A designed minibinder for a CHC2-type zinc finger protein

The target is a zinc finger CHC2-type domain-containing protein from Lachnospiraceae.

Target sequence: MWKDNDDKIMGILDSIETQNKGCFPVVCPICGEKDGHLYFHRNRDGDEKGSMWVWCGKCYHFAHALCRLPKWWKNLDKINFEELTSYPNHLEENKFCIDEWINKLNALYNH

Starting binder, our first template: GILSLDERSDIYDEVEVALIKNGIIPPGTKWVIRVLEMDDNDIVFAVYYIKGSGRSRVLKMDRRKGELQ

Folding the sequences together gives this model.
């Protein structure tokens, strides 16, 4: 069962601002397992705004938030808006592809 | 529920305007807004500043006035 009442899970989001710490999956700040994940979804092409999710696949803590996205973010084509809710169910099902994608984008941004 | 894309963008803008009006967080900062509760009158939300400060602030805004309470 997903749990959304712990601010500590937001620490996963800090990984995008630091070098080398954007290698997903990251260590979950709550349970310590290396199963922390991050995904953004831009509302539409060219929009600065969208949503983000952080979650751990082991302890099921998560958060969903509204934000301005990193300028380098591109939605993963496999993820459709219609499949997204505030809960990270669909994202967790695709976490390998999401981690691979964000790691690729991070590498390009740091190039 | 599920908010539409337009609703998500509108809510973000409502909250951002109210925060800036109250001097809580400077414009253009890297922050995220987690909606905790919402109805036609009020939004209760947490603001998280990216990297290192580590603290959410829980705030409530009056949607009719566009003001923090």
């Amino acid at each position: 069962m997903w749990k959304d009442n712990d601010d500590k899970i937001m620490g996963i989001l800090d990984s995008i601002e630091t070098q080398n710490k954007g290698c997903f999956p990251v260590v979950c700040p709550i349970c310590g397992e290396k199963d922390g994940h991050l995904y953004f979804h831009r509302n539409r092409d060219g929009d600065e705004k969208g949503s983000m999710w952080v979650w751990c696949g082991k302890c099921y803590h998560f958060a969903h938030a509204l934000c301005r996205l990193p300028k380098w973010w591109k939605n993963l084509d496999k993820i459709n808006f219609e499949e997204l809710t505030s809960y990270p169910n669909h994202l967790e099902e695709n976490k390998f592809c999401i981690d691979e994608w964000i790691n690729k984008l991070n590498a390009l941004y740091n190039h | 529920g599920i908010l539409s894309l337009d609703e998500r963008s509108d809510i973000y803008d409502e909250v951002e305007v109210a925060l800036i009006k109250n001097g809580i967080i400077p414009p253009g900062t890297k922050w995220v807004i987690r909606v905790l509760e919402m109805d036609d009158n009020d939004i209760v939300f947490a603001v998280y500043y990216i990297k290192g400060s580590g603290r959410s602030r829980v705030l409530k805004m009056d949607r009719r006035k566009g003001e923090l309470q």

Everything I describe, structures and outcomes alike, is computed; no assay has tested any of it.

1. The first candidate carries Ile50Leu, in the loop after the binder's second strand. Its predicted status: affinity retained from the template, so the template stays as it is. Ile50 rests against the target's Leu13 and Glu17; Leu50 keeps Leu13 and gives up Glu17. The likely reason is that one greasy side chain replaces another of the same size, and the contact with Leu13 survives.

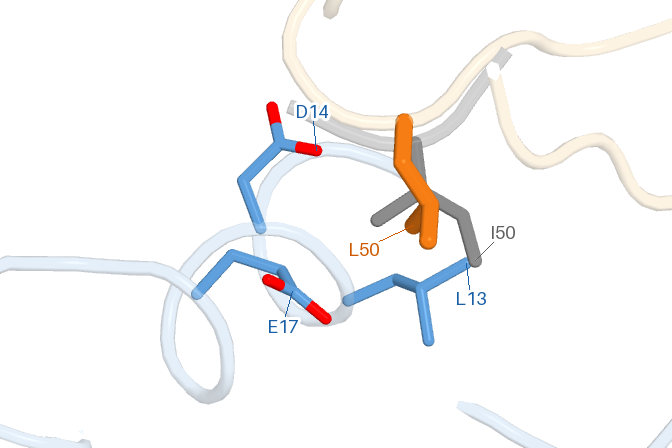
Close-up of Ile50Leu, with the old side chain in gray, the new one in orange and the target's Leu13, Asp14 and Glu17 in blue. Each close-up shows one of several predicted models, with close polar atoms joined by dashes; only those that persist from model to model count as bonds in the text.

2. Next comes Lys30His, in the loop just before the binder's first strand. The Lys30His variant is predicted to lose affinity, and the template is kept. Lys30 has no steady contact with the target, while His30 settles against the target's Pro70. Nearby, though, the binder's Tyr48 leaves Leu13 and moves its hydrogen bond from Asp14 to Asp7, and the backbone hydrogen bond of Lys51 moves from Asp14 to Glu17. Perhaps the new contact doesn't repay that disturbance, or the loss of a positive charge near acidic residues.

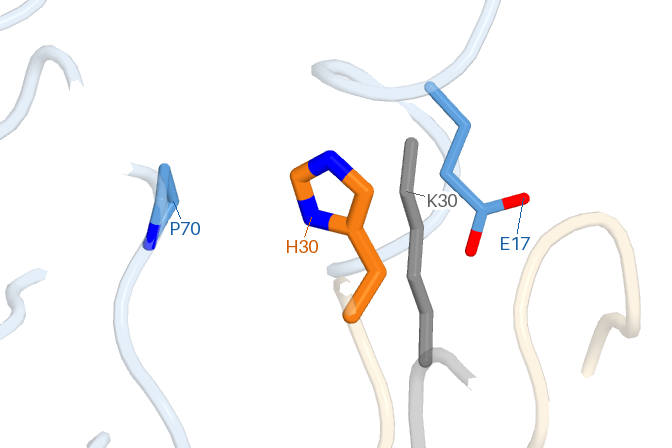
Close-up of Lys30His, with the target's Glu17 and Pro70.

3. Now Arg34His, on the binder's first strand. Arg34His against this target: unfavorable, by prediction, and the template stands. Arg34 forms a salt bridge with the target's Asp7 and lies along Ala63. The model doesn't place His34 with any confidence, so its contacts can't be read. A plausible reason for the loss is charge: histidine is mostly neutral near physiological pH, and so a weaker partner for an aspartate.

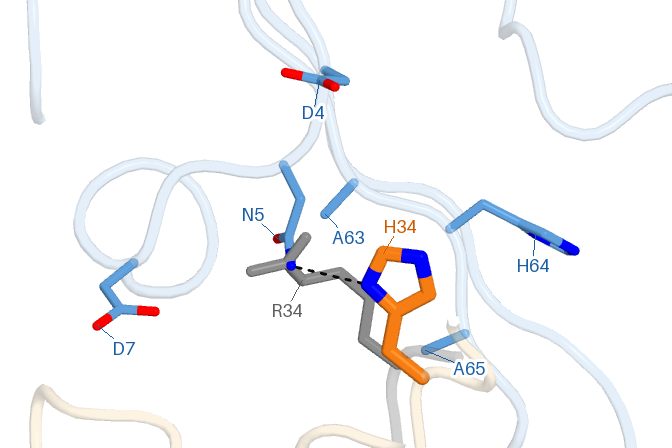
Close-up of Arg34His, with the target's Asp4, Asn5, Asp7, Ala63, His64 and Ala65.

4. The fourth candidate has Asp13Tyr, on the binder's first helix. After Asp13Tyr, the binder is expected to show a large loss in affinity relative to the template, which we keep. Asp13 pairs its negative charge with the target's Lys49 and also rests against it. Tyr13 is bulky and uncharged, and the model can't settle where it goes. The probable cause is that the salt bridge disappears with nothing clear in its place.

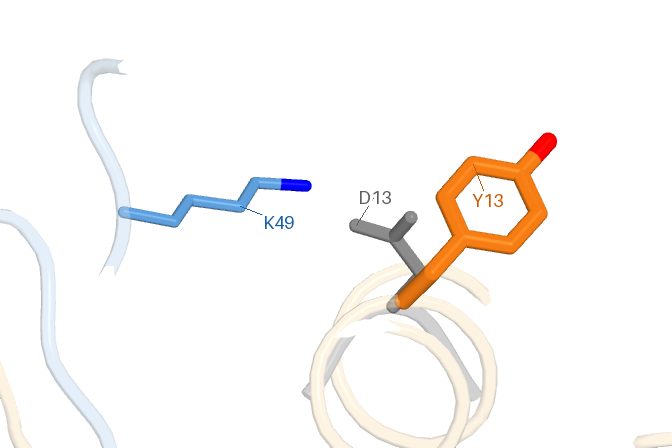
Close-up of Asp13Tyr, with the target's Lys49.

5. Here two mutations arrive together, Ile50Pro and Ser56Thr, both in binder loops. The binder's grip on the target is predicted to be loosened, and the template is unchanged. Pro50 only grazes Asp14, where Ile50 had Leu13 and Glu17. Thr56 keeps Ser56's hydrogen bond to Asp7 and also leans on that residue. Elsewhere Arg8 gains a hydrogen bond to His64 and Arg34 reaches Ala65, but Val32 loses Leu13. The missing greasy contact at position 50 may be to blame, though the pair was never separated.

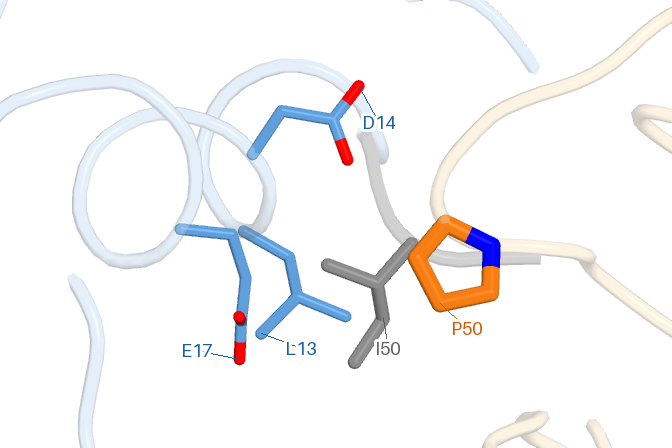
Close-up of Ile50Pro, with the target's Leu13, Asp14 and Glu17.

6. Another pair: Ser9Ile on the first helix and Trp31Val on the first strand. Predicted status: affinity retained, with no change of template. Ser9 hydrogen-bonds to the target's Lys49; Ile9 merely lies against it. Trp31 just brushes Cys67, and Val31 just brushes Leu66, Cys67 and Arg68. The whole binder shifts. Val32 and Tyr49 now meet Met10, and Tyr49 hydrogen-bonds to Asp14, while Leu5 loses Phe81 and both Arg8 and Ile11 lose Leu66. Gains and losses may roughly cancel, but we can't assign a share to either mutation.

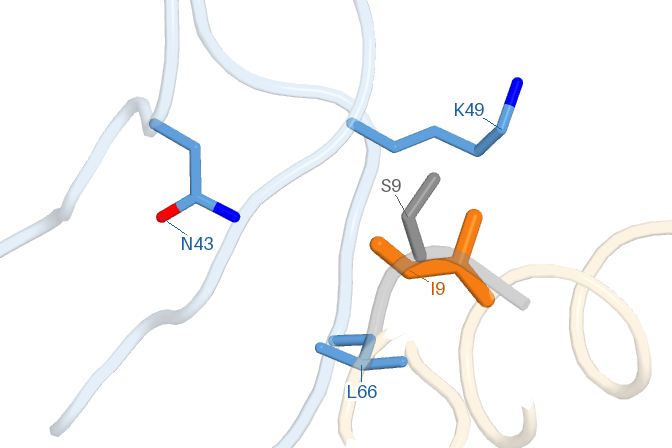
Close-up of Ser9Ile, with the target's Asn43, Lys49 and Leu66.

7. Leu5Met sits near the start of the first helix. The Leu5Met variant keeps its affinity, according to the prediction, and the template carries on. Leu5 touches the target's Asn43 and Phe81, and Met5 touches the same two. Both side chains are nonpolar and similar in size, which probably explains why so little changes.

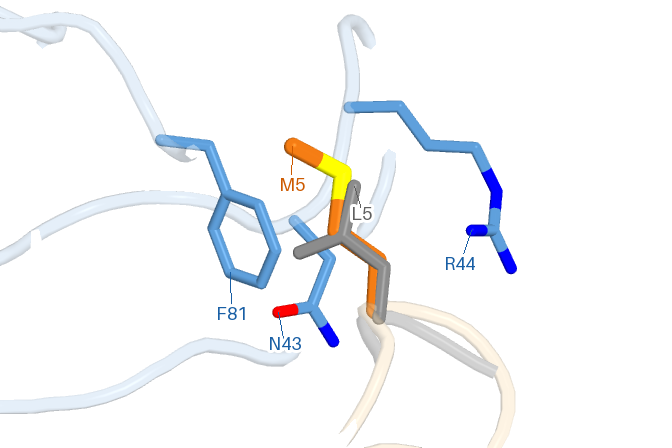
Close-up of Leu5Met, with the target's Asn43, Arg44 and Phe81.

8. Tyr48Asp is on the binder's second strand. Tyr48Asp against the target: no effect predicted, so the template remains. Tyr48 lies against Met10 and Leu13 and hydrogen-bonds to Asp14. Asp48 keeps only Met10. That looks like a costly trade, yet the binder's Arg34 now also reaches Met10 and Ala65, and those contacts may make up the difference.

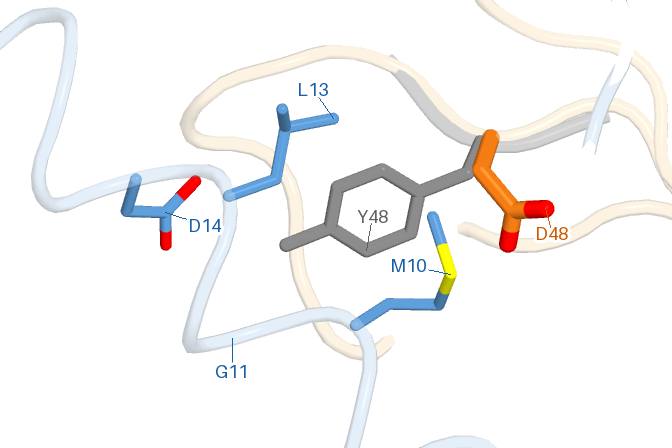
Close-up of Tyr48Asp, with the target's Met10, Gly11, Leu13 and Asp14.

9. Ile11Val takes us back to the first helix. After Ile11Val, the binder is predicted to show a gain in affinity over the template, so this candidate becomes the new template. Ile11 rests against the target's Leu66, and the slightly smaller Val11 does the same. The one new contact is distant: the backbone of Ser56 now hydrogen-bonds to Asp7. These contacts don't really explain the gain.

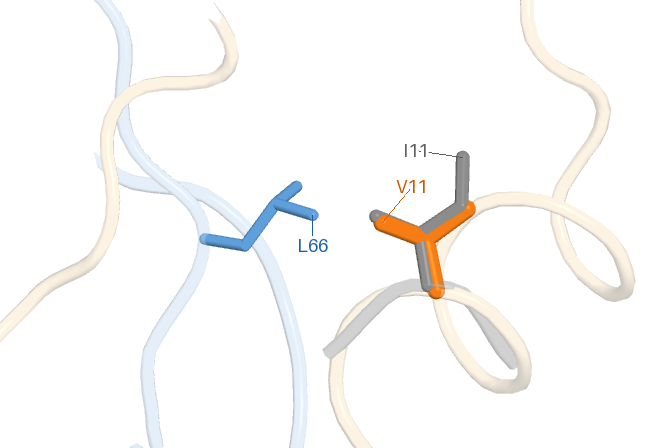
Close-up of Ile11Val, with the target's Leu66.

10. On that template we try Lys30Phe, in the loop before the first strand. The binder's grip is predicted to be loosened, and the Val11 template stays. Lys30 now forms a salt bridge with the target's Glu17. Phe30 gives that up and lies against Leu13, Phe40, Arg68, Leu69 and Pro70, while Arg34 picks up Met10 and Ala63. In exchange, Arg8 loses its hydrogen bond to Ser51 and its contact with Phe81, and Lys51 loses Asp14. Those losses, together with the salt bridge, may outweigh a good greasy contact.

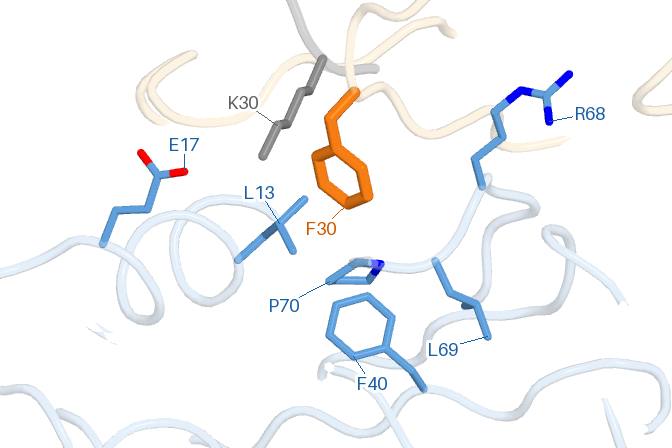
Close-up of Lys30Phe, with the target's Leu13, Glu17, Phe40, Arg68, Leu69 and Pro70.

11. Two mutations on the first helix come together, Leu5Ala and Tyr12Phe. Predicted status: affinity improved over the template, and both are carried forward. Ala5 still touches Asn43 and Phe81. Phe12 still covers Lys49, Leu66, Cys67 and Arg68, as Tyr12 did. Around them, Ser9 trades its hydrogen bond to Lys49 for ones to Asn43 and Asp47, and Ile33 now meets Leu66. Phenylalanine keeps the aromatic ring without the hydroxyl, which may suit a contact made by packing, but the gain belongs to the pair.

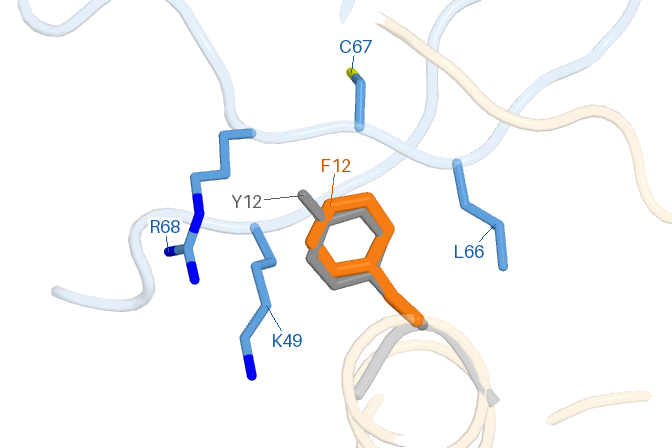
Close-up of Tyr12Phe, with the target's Lys49, Leu66, Cys67 and Arg68.

12. We return to the first strand with Arg34Tyr. This variant is predicted to lose affinity, and the template holds. Arg34 has its salt bridge with Asp7 and rests against Ala65. Tyr34 turns to other residues, with a hydrogen bond to Asp4 and contacts with Asp4, Asp6 and His64. Val35 gains Leu66 and Arg55 gains Asp7, but Ile33 loses Leu66 and Ser56 loses both its hydrogen bonds to Asp7. As with histidine here, the likely problem is an acidic patch left without its positive partner.

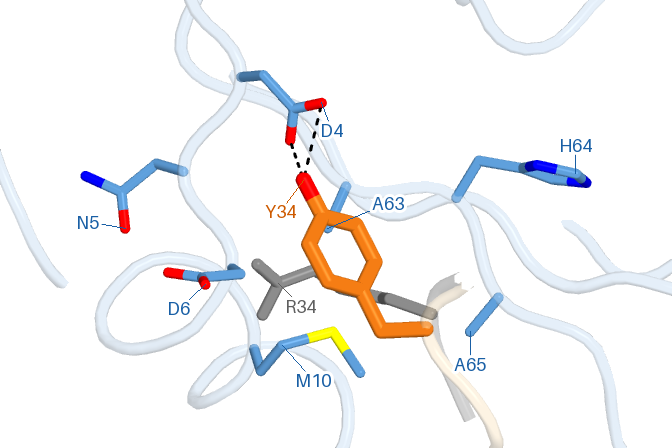
Close-up of Arg34Tyr, with the target's Asp4, Asn5, Asp6, Met10, Ala63, His64 and Ala65.

13. Ile50Glu goes into the loop after the second strand. Against the target: strongly unfavorable, by prediction, and the template is kept. Ile50 rests on Leu13. Glu50 puts a negative charge close to the target's Glu17, and like charges repel, which is the simplest explanation. Lys30 also loses its salt bridge with Glu17, and Val32 loses Met52. Tyr48 swaps its hydrogen bond to Asp14 for contacts with Asp7, including a hydrogen bond, and Ile2 reaches Thr85, evidently not enough to compensate.

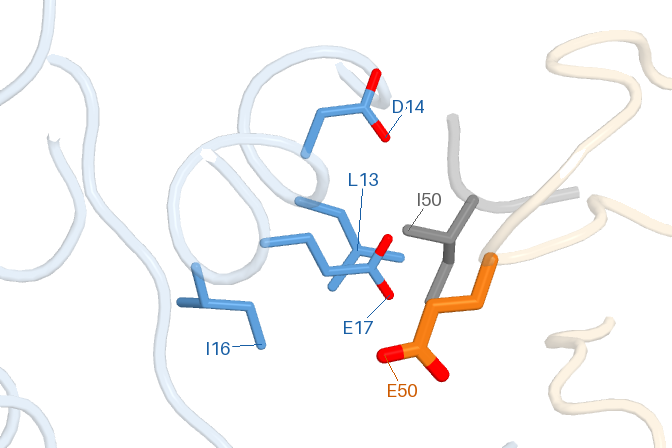
Close-up of Ile50Glu, with the target's Leu13, Asp14, Ile16 and Glu17.

14. Asp13Gln revisits the first helix. After it, the binder is expected to show parity in affinity with the template, which stays in place. Asp13 holds Lys49 through a salt bridge; Gln13 holds the same lysine through a hydrogen bond, and Ser9 now leans on it too. A polar side chain that still engages Lys49 seems to be adequate, where tyrosine was not.

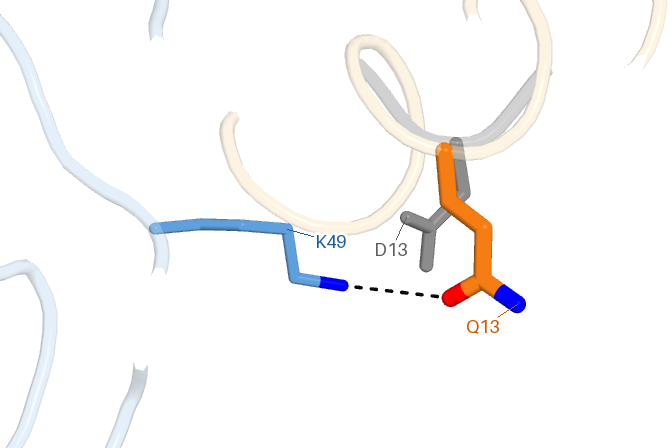
Close-up of Asp13Gln, with the target's Lys49.

15. Lys30Phe comes round again, now on the template with Ala5, Val11 and Phe12. This time the binder's grip is predicted to be tightened, and Phe30 joins the template. The salt bridge with Glu17 goes, as before, and Phe30 lies against Leu13, Ile16, Phe40, Cys67 and Pro70. Tyr48 gains Leu13, and Ile50 gains Asp14 and Ile16. Asp13 no longer rests against Lys49, and Lys51 loses its backbone hydrogen bond to Asp14 and its packing there. Unlike the first attempt, Arg8 is not seen to lose contacts. That may matter, but the reversal isn't fully explained.

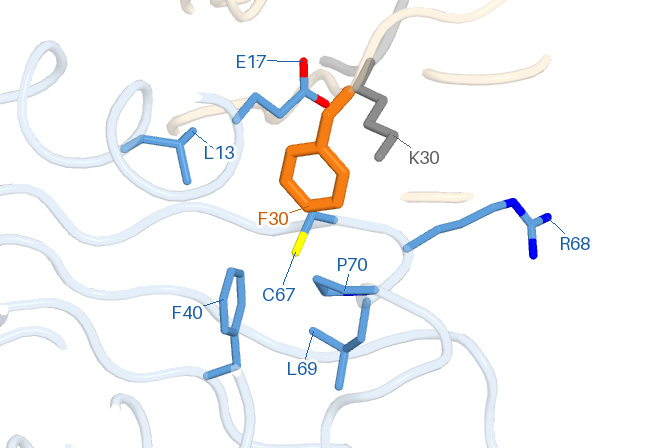
Close-up of Lys30Phe, with the target's Leu13, Glu17, Phe40, Cys67, Arg68, Leu69 and Pro70.

16. Ile50Val trims the loop side chain by one carbon. Predicted status: affinity retained, and the template keeps Ile50. Ile50 touches Leu13, Asp14, Ile16 and Glu17, and Val50 loses only Ile16. Tyr48 lets go of Leu13, while Asp13 rests against Lys49 again. Valine is still greasy and branched, which probably explains the small effect.

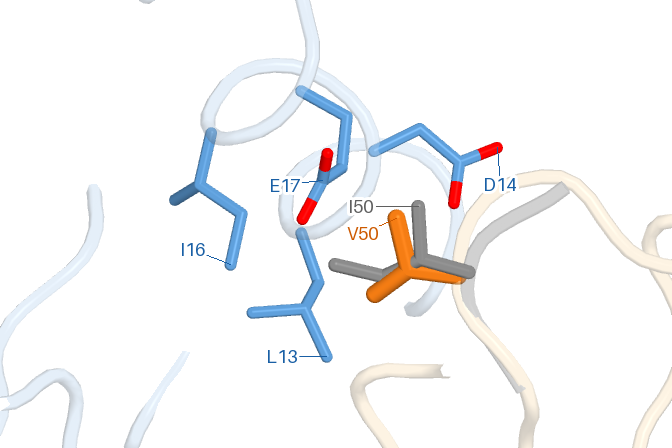
Close-up of Ile50Val, with the target's Leu13, Asp14, Ile16 and Glu17.

That leaves the template with Leu5Ala, Ile11Val, Tyr12Phe and Lys30Phe as the best design. It is predicted to bind far better than the starting binder, and the model is confident in its interface.

Final binder: GILSADERSDVFDEVEVALIKNGIIPPGTFWVIRVLEMDDNDIVFAVYYIKGSGRSRVLKMDRRKGELQ

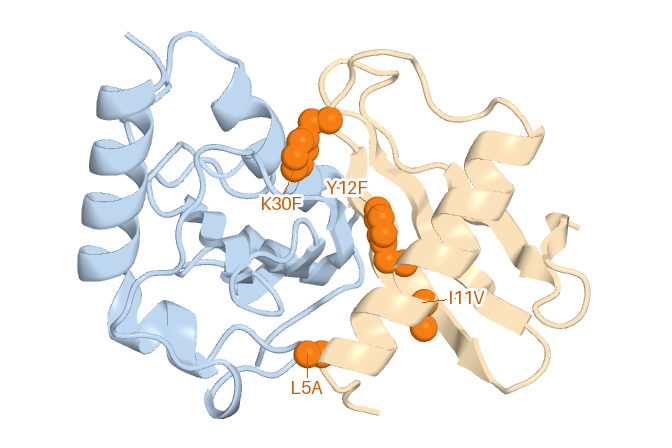
The whole final complex, with the target in pale blue, the binder in pale orange, and the side chains that differ from the start as orange spheres.

So what does this target want from a binder, as far as the predictions go? On the first helix, they favor a flat aromatic at position 12 over Lys49, Leu66, Cys67 and Arg68, and a small aliphatic at 11 against Leu66. Position 13 needs a polar side chain that can hold Lys49: aspartate and glutamine both serve, and tyrosine is to be avoided. Position 5 is easygoing, since methionine changes little and alanine appears in a winning pair. On the first strand, keep arginine at 34 to face Asp7; histidine and tyrosine both cost affinity in the model. In the loop, position 50 wants an aliphatic such as isoleucine, leucine or valine near Leu13. Avoid a negative charge there, beside Glu17, and be wary of proline, whose poor result came with a second mutation. Position 30 can take phenylalanine against Leu13, Phe40 and Pro70, but only the later template rewarded it, and histidine did poorly on the first. The broader lesson is to match the target's charges, fill its greasy patches, and retest a mutation when its surroundings change.